# Mutating a minibinder against a type 1 glutamine amidotransferase

The target is a type 1 glutamine amidotransferase from Alphaproteobacteria.

Target sequence: MPKLLVLQHSDDAPPGLIGEEIAAAGGDIDLRIERQGMQLPPDASGHDGLVVLGGVMNALDDARCPHFPALLSLIRGFAASGKPVLGVCLGAQLVARAFGGEVRIGGAPEFGFVPLHPRPAAARDPLFGGLSFPVAVMQWHDDTFALPSGAVHLLESATCPNQAFRIGHGVYALQCHFEVTADILEGWLALYEKSGKEPGRLAETRRALPDLLPLAQRFGRVVTRRWLRFLQRPDD

Starting binder: DDDDILIEFLEDLAEALEQLKILLKYFGDFFEFTYAYDDDDYSIYIYIKIKNGKIIDIRIEIEDDDDDEEER

Here is the predicted structure of the unmutated complex.
Amino acid sequence: MPKLLVLQHSDDAPPGLIGEEIAAAGGDIDLRIERQGMQLPPDASGHDGLVVLGGVMNALDDARCPHFPALLSLIRGFAASGKPVLGVCLGAQLVARAFGGEVRIGGAPEFGFVPLHPRPAAARDPLFGGLSFPVAVMQWHDDTFALPSGAVHLLESATCPNQAFRIGHGVYALQCHFEVTADILEGWLALYEKSGKEPGRLAETRRALPDLLPLAQRFGRVVTRRWLRFLQRPDD
Amino acid sequence: DDDDILIEFLEDLAEALEQLKILLKYFGDFFEFTYAYDDDDYSIYIYIKIKNGKIIDIRIEIEDDDDDEEER
Repeated sequence: MPKLLVLQHSDDAPPGLIGEEIAAAGGDIDLRIERQGMQLPPDASGHDGLVVLGGVMNALDDARCPHFPALLSLIRGFAASGKPVLGVCLGAQLVARAFGGEVRIGGAPEFGFVPLHPRPAAARDPLFGGLSFPVAVMQWHDDTFALPSGAVHLLESATCPNQAFRIGHGVYALQCHFEVTADILEGWLALYEKSGKEPGRLAETRRALPDLLPLAQRFGRVVTRRWLRFLQRPDD
Repeated sequence: DDDDILIEFLEDLAEALEQLKILLKYFGDFFEFTYAYDDDDYSIYIYIKIKNGKIIDIRIEIEDDDDDEEER
């Protein structure tokens, strides 16, 4: 039974479809939540894979998030042990940072369903190969990242060129929220409405939700299932 | 049987075209829709260019497993 360490930084960004697919594959989820003290293990030895979820934090704010330096070391430790890592939104930015990629505050604001387009390497990539593109996936972020040295650039959007990359085998960073359920997204729409930001973008997202969310979820489930294959090496 | 393979391809393609149809409701600017189908003997790639909600180009590439480029 594979054991997945899953790091949840904010109450409104739970594992979603990633959690559902881990459970469906027979995985054991060790969920660590920021509000409960986010106690990180000292190394990768107790787990088979790492998922770093999104959150409201600034990926450079070690002062308010003093566990970030240890988390960067943990990300590198999983990778060095040959164990897969999956970073989502804030988690993607932390994966980039762990491998020397610059995090750019405010560099690519996006909200709503945004078409993702493949870079050439995506055609042969374990996660993205053979999929139809573009796929419109939910986005909610202001920040972006530079690709770390040695990263394979995989997906882009018009506003955010660096939507996904891979390092080595099984270390992936995706800026998009491919994990969102209908319940999660409805909560996000309410928060965005309360913020008063771009009411036209909010209305567009609400209108598209019944058509686009099922397609985005199909993409998210396929990507997660394929990523989980990195947990099983010899007996496939 | 060959008829079953053709039907499977056509059903898979039809599902992908439903995805394109939905995308066209919301994204009418310029983009390229890509589709891939692989079986034991052939890989089929379809590329559809969209501009202002209209199909402006369709390109189909078929790759045979016996590609001579591998022998060089």

Every structure here, and every gain, loss or tie, is computed rather than measured.

## Tyr26Asp and Thr34Tyr

Q: What happens with Tyr26Asp in the binder's first helix and Thr34Tyr in its first strand?

A: The modelled interface deteriorates sharply. Originally, Tyr26 rests against target Ala208, Asp211 and Leu212 and hydrogen-bonds to Asp211, while Thr34 hydrogen-bonds with target Ser132 and Phe133. The candidate cannot be placed reliably, and either mutation could be responsible.

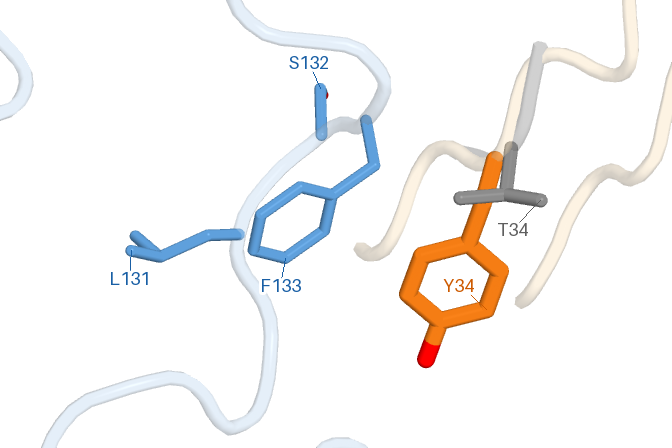
Thr34Tyr, with the old side chain gray, the new one orange and target Leu131, Ser132 and Phe133 blue. These views use one predicted model apiece and draw its polar contacts as dashes; a bond that most other predictions lack is treated as absent in the text.

## Tyr26Met and Ala36Val

Q: How does Tyr26Met fare alongside Ala36Val in the first strand?

A: It underperforms badly in silico. Ala36 originally just grazes target Gly130, so losing tyrosine's ring and hydroxyl seems the likelier cause, but there is no trustworthy pose to check.

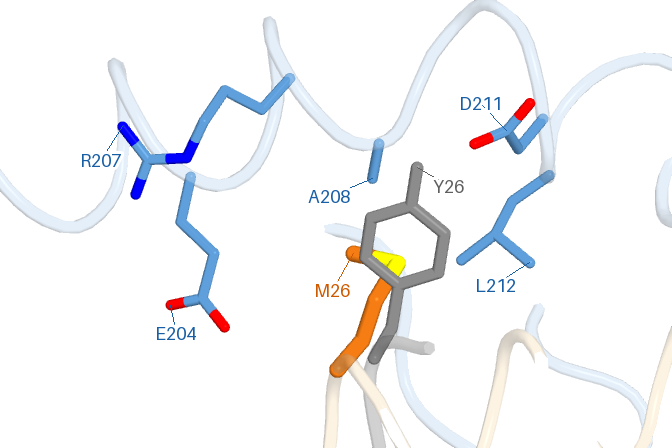
Tyr26Met beside target Ala208, Asp211 and Leu212.

## Tyr26Glu and Glu32Lys

Q: What about Tyr26Glu with Glu32Lys in the first strand?

A: By the model, binding is much less likely. Glu26 still reaches target Ala208 and Leu212, but replaces the hydrogen bond to Asp211 with a probably repulsive meeting of negative charges. Binder residue 32 only skims the target in either form.

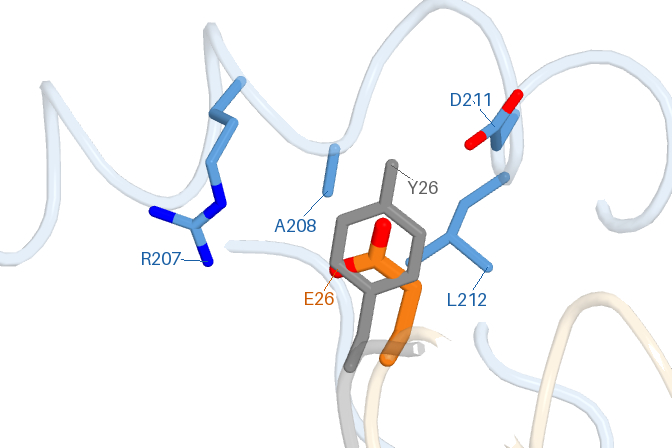
Tyr26Glu near target Ala208, Asp211 and Leu212.

## Phe33Ile and Tyr35Trp

Q: How do the first-strand mutations Phe33Ile and Tyr35Trp compare with the current lead?

A: The candidate is inferior by the score. Phe33 lies against target Ser132, whereas the smaller Ile33 only brushes Phe133 and Pro134, suggesting that the ring fits better. Binder residue 35 stays marginal, and a new salt bridge from binder Glu63 to target Arg124 does not compensate.

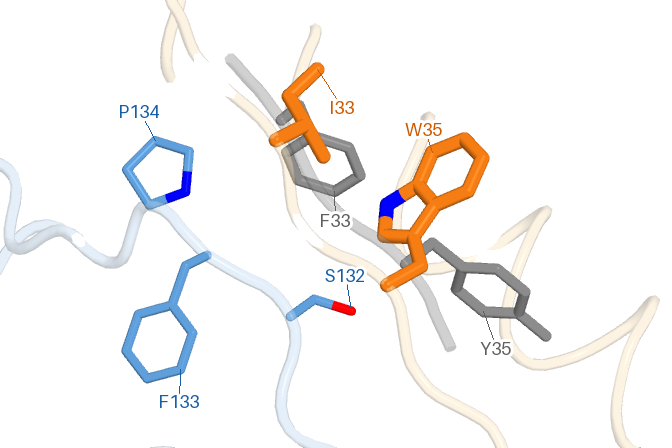
Phe33Ile and Tyr35Trp with target Ser132, Phe133 and Pro134.

## Leu23Ile and Phe33Leu

Q: What follows from Leu23Ile in the first helix plus Phe33Leu?

A: The modelled interface deteriorates. Binder residue 23 trades contact with target Pro134 for Ala136, and Leu33 makes only glancing contacts. Both remain hydrophobic, so shape may be the problem.

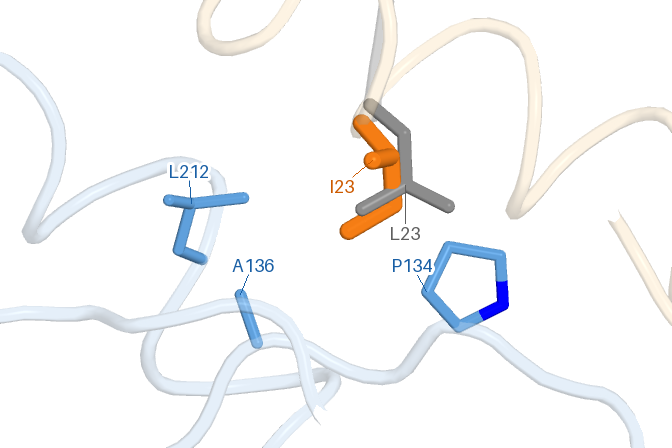
Leu23Ile beside target Pro134, Ala136 and Leu212.

## Glu15Met and Tyr45Trp

Q: What do Glu15Met in the first helix and Tyr45Trp in the second strand do?

A: The candidate roughly ties in silico, leaving the starting binder as the current lead. Met15 gives up a salt bridge to target Arg218, and binder residue 45 has no lasting target contact. A new hydrogen bond from binder Gln19 to the target Ser132 backbone may help offset the loss.

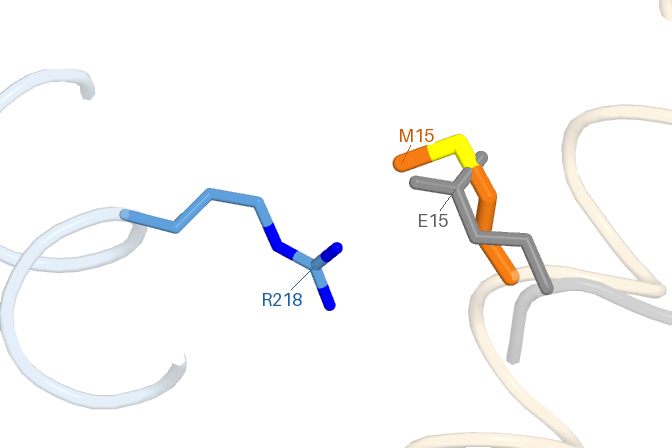
Glu15Met next to target Arg218.

## Gln19Asn and Leu23Lys

Q: How does the first helix respond to Gln19Asn and Leu23Lys?

A: Binding becomes far less likely, by the model. Gln19 originally hydrogen-bonds to the backbone of target Pro134, and Leu23 leans on that proline. No dependable pose emerges; plausibly, the shorter amide falls short and lysine's charge suits the nonpolar patch poorly.

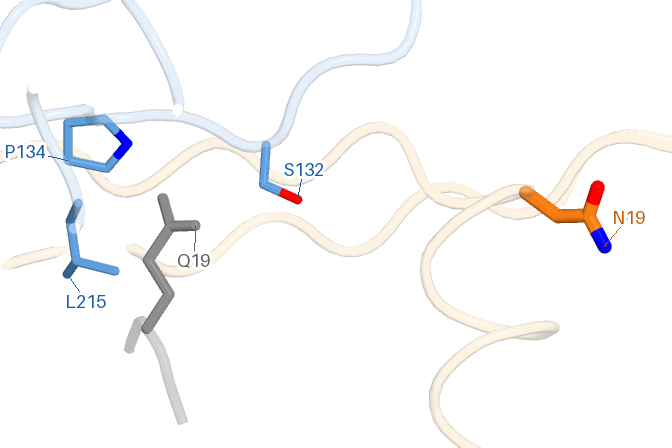
Gln19Asn, overlaid on the earlier design's pose, with target Ser132, Pro134 and Leu215.

## Leu23Met and Ala36Thr

Q: What happens with Leu23Met and Ala36Thr?

A: The modelled interface improves, and both mutations enter the current lead. Where leucine meets only target Pro134, Met23 spans Pro115, Pro134, Val135 and Ala136, probably because its long, flexible chain follows this nonpolar surface. Thr36 also sits more firmly against target Gly130, so neither mutation earns sole credit.

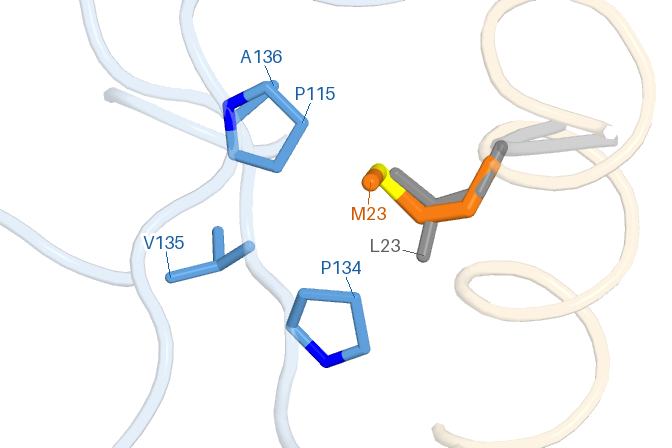
Leu23Met among target Pro115, Pro134, Val135 and Ala136.

## Met23Leu and Phe33Met

Q: What comes of the reversion Met23Leu together with Phe33Met?

A: This pair underperforms in silico. Leu23 retreats to target Pro134 alone, Met33 exchanges target Ser132 and Phe133 for Pro134, and binder Gln19 loses its hydrogen bonds to the target backbone. This fits a useful role for Met23 without isolating it.

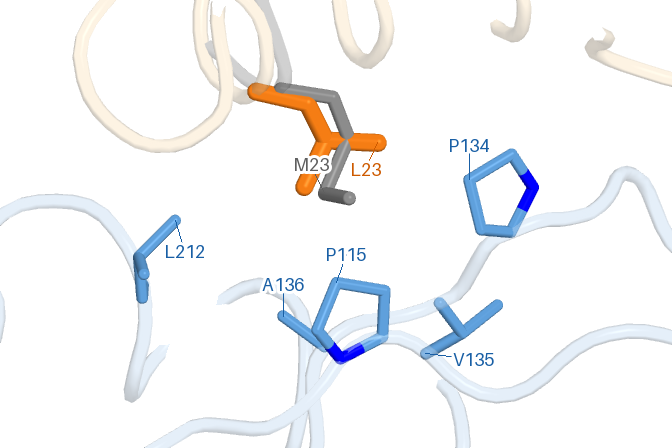
Met23Leu with target Pro115, Pro134, Val135 and Ala136.

## Glu32Met and Tyr35His

Q: How do Glu32Met and Tyr35His fare in the first strand?

A: They are about level by the score and are not kept. His35 gains a hydrogen bond to target Ser132, while Met32 stays peripheral. A bond at the edge may add little because water competes for it.

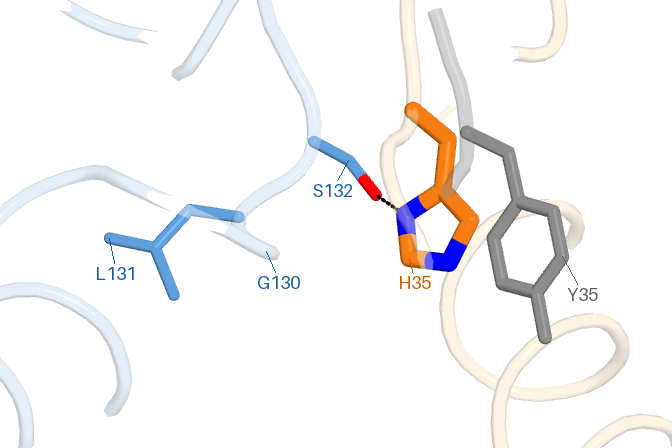
Tyr35His near target Gly130, Leu131 and Ser132.

## Asp1Asn and Phe31Tyr

Q: What about Asp1Asn at the binder's N-terminus with Phe31Tyr in the first strand?

A: This candidate outperforms in silico, so both mutations join Met23 and Thr36 in the current lead. Tyr31 keeps the contact with target Pro134 and, longer by a hydroxyl, also reaches His117. Binder residue 1 makes no consistent contact, so tyrosine is the likelier contributor, though it is not tested alone.

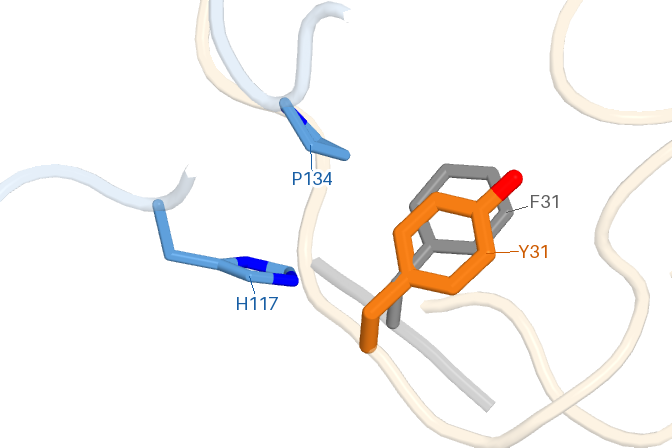
Phe31Tyr beside target His117 and Pro134.

## Gln19Asn and Thr34Ser

Q: What is the effect of two smaller side chains, Gln19Asn and Thr34Ser?

A: The result is far inferior by the score. Asn19 hydrogen-bonds to target Arg218 instead of the Ser132 and Pro134 backbone, and binder Tyr31 and Phe33 lose contacts. Ser34 retains backbone pairing with target Phe133, hinting that glutamine's reach is the greater loss.

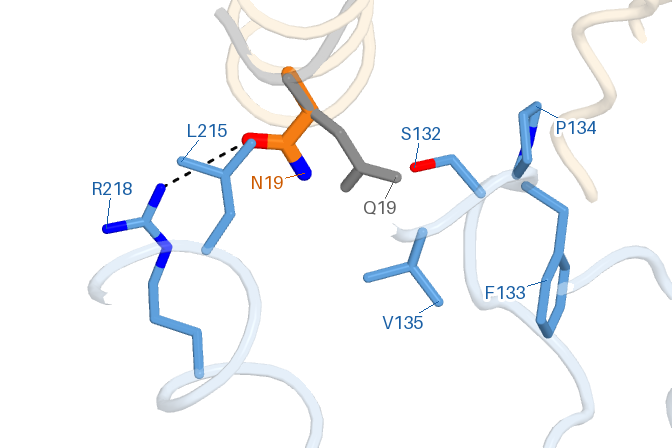
Gln19Asn with target Ser132, Pro134, Leu215 and Arg218.

## Asp67Glu and Glu69Asp

Q: What do Asp67Glu and Glu69Asp do in the binder's second helix?

A: The modelled interface is essentially unchanged, and the current lead stays. Both mutations preserve charge, and neither position engages the target consistently.

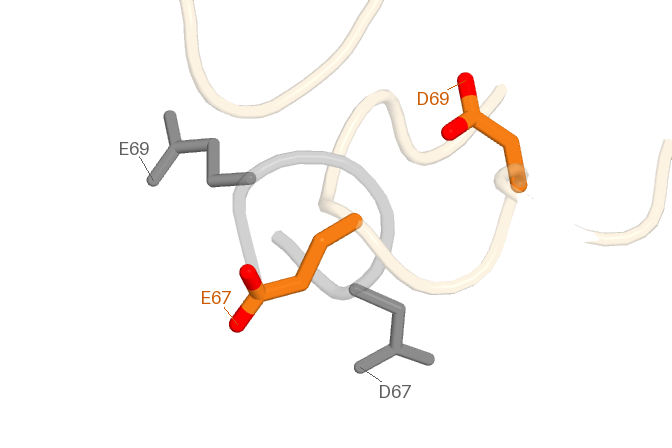
Asp67Glu and Glu69Asp, with the old binder overlaid on the new pose and no target residue near enough to draw.

## Gln19Asn and Ile22Lys

Q: How does Gln19Asn fare with Ile22Lys, one helical turn along?

A: It underperforms heavily in silico. Yet Asn19 hydrogen-bonds to target Ser132 and the Pro134 backbone, and Lys22 keeps isoleucine's contacts with target Asp211 and Leu215 while adding a salt bridge to Asp211. These contacts do not explain the drop; partly burying a charge is one possibility.

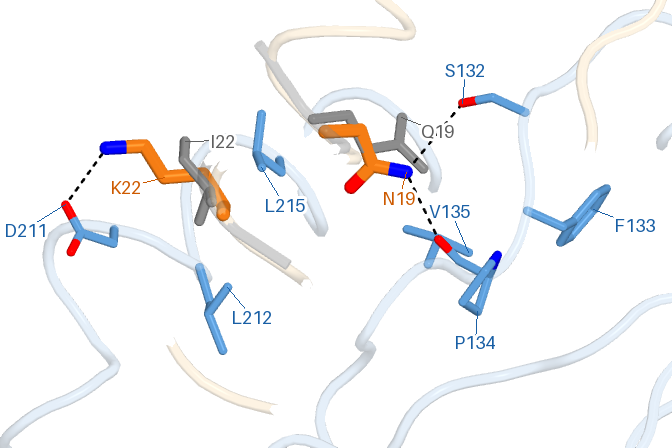
Gln19Asn and Ile22Lys near target Ser132, Pro134, Asp211 and Leu215.

## Glu15Asp and Phe27Arg

Q: What follows from Glu15Asp plus Phe27Arg in the loop after the first helix?

A: By the model, this candidate is much less likely to bind. Phe27 nestles among target Pro115, Ala136 and Leu212, whereas charged Arg27 merely grazes Pro115. Asp15 loses the salt bridge to target Arg218, but the Glu15Met candidate tolerates that loss, which points toward the missing ring.

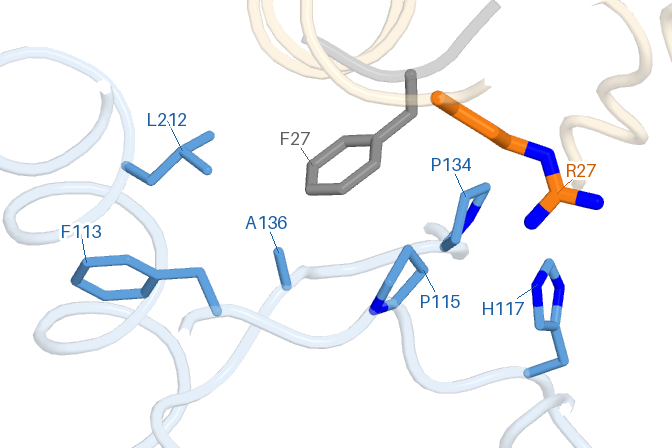
Phe27Arg with target Pro115, Ala136 and Leu212.

## Ala16Glu and Thr34Gln

Q: What happens with Ala16Glu in the first helix and Thr34Gln?

A: The modelled interface deteriorates greatly. Ala16 scarcely meets target Ser132; Glu16 hydrogen-bonds to it and forms a salt bridge with target Arg218. Gln34 preserves backbone pairing, but binder Gln19 loses its bonds to the target backbone and Tyr31 leaves target His117, losses that may outweigh the gains.

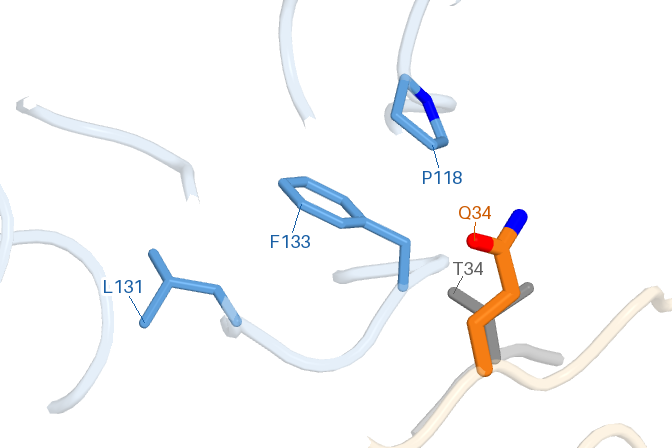
Thr34Gln beside target Pro118, Leu131 and Phe133.

## Ala16His and Tyr26Met

Q: How do Ala16His and Tyr26Met compare with the current lead?

A: By the score, they are far inferior. His16 settles against target Ser132, while Met26 keeps tyrosine's neighbours but loses the hydrogen bond to target Asp211. Binder Tyr31 and Phe33 also lose contact with target Pro134. The missing tyrosine, the bulkier His16 or both may be responsible.

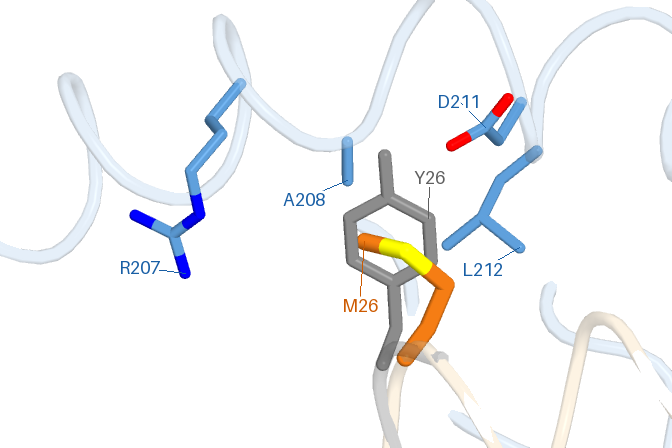
Tyr26Met near target Arg207, Ala208, Asp211 and Leu212.

## The final design

The best design carries Asp1Asn, Leu23Met, Phe31Tyr and Ala36Thr. It far outperforms the starting binder in silico, with a confidently predicted interface.

Final binder: NDDDILIEFLEDLAEALEQLKIMLKYFGDFYEFTYTYDDDDYSIYIYIKIKNGKIIDIRIEIEDDDDDEEER

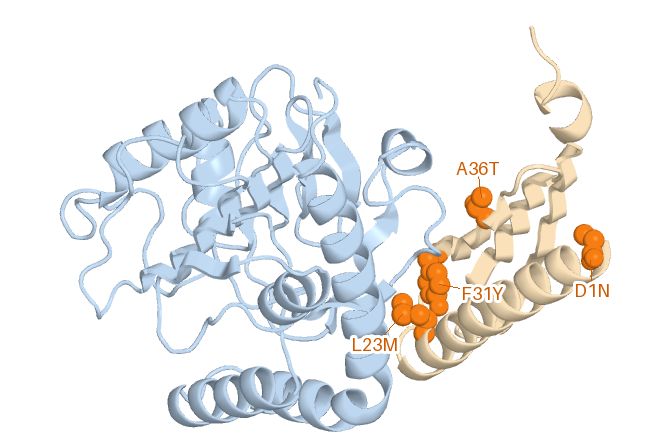
The whole final complex, with the target pale blue, the binder pale orange and the mutated side chains as orange spheres.

## What this target wants from a binder

The predictions favor nonpolar coverage of target Pro115, Pro134, Ala136 and Leu212, supplied by a flexible Met23 and an aromatic Phe27. On the binder's helix, they also favor Tyr26 for its ring and hydrogen bond to target Asp211, Gln19 for an amide that reaches the target backbone, and hydrophobic Ile22 against target Leu215. Binder Lys25 and Glu15 add salt bridges, the former untested and the latter apparently dispensable.

On the binder's strand, the favored arrangement has Tyr31 reaching target His117, an aromatic Phe33, and Thr34 pairing backbones with target Phe133.

Because mutations come in pairs, these individual preferences are inferences. The predictions argue against charges at binder positions 22, 23, 26 and 27, shortening Gln19, enlarging Ala16, and replacing Tyr26, Phe33 or Thr34. An extra salt bridge or hydrogen bond does not by itself make predicted binding stronger.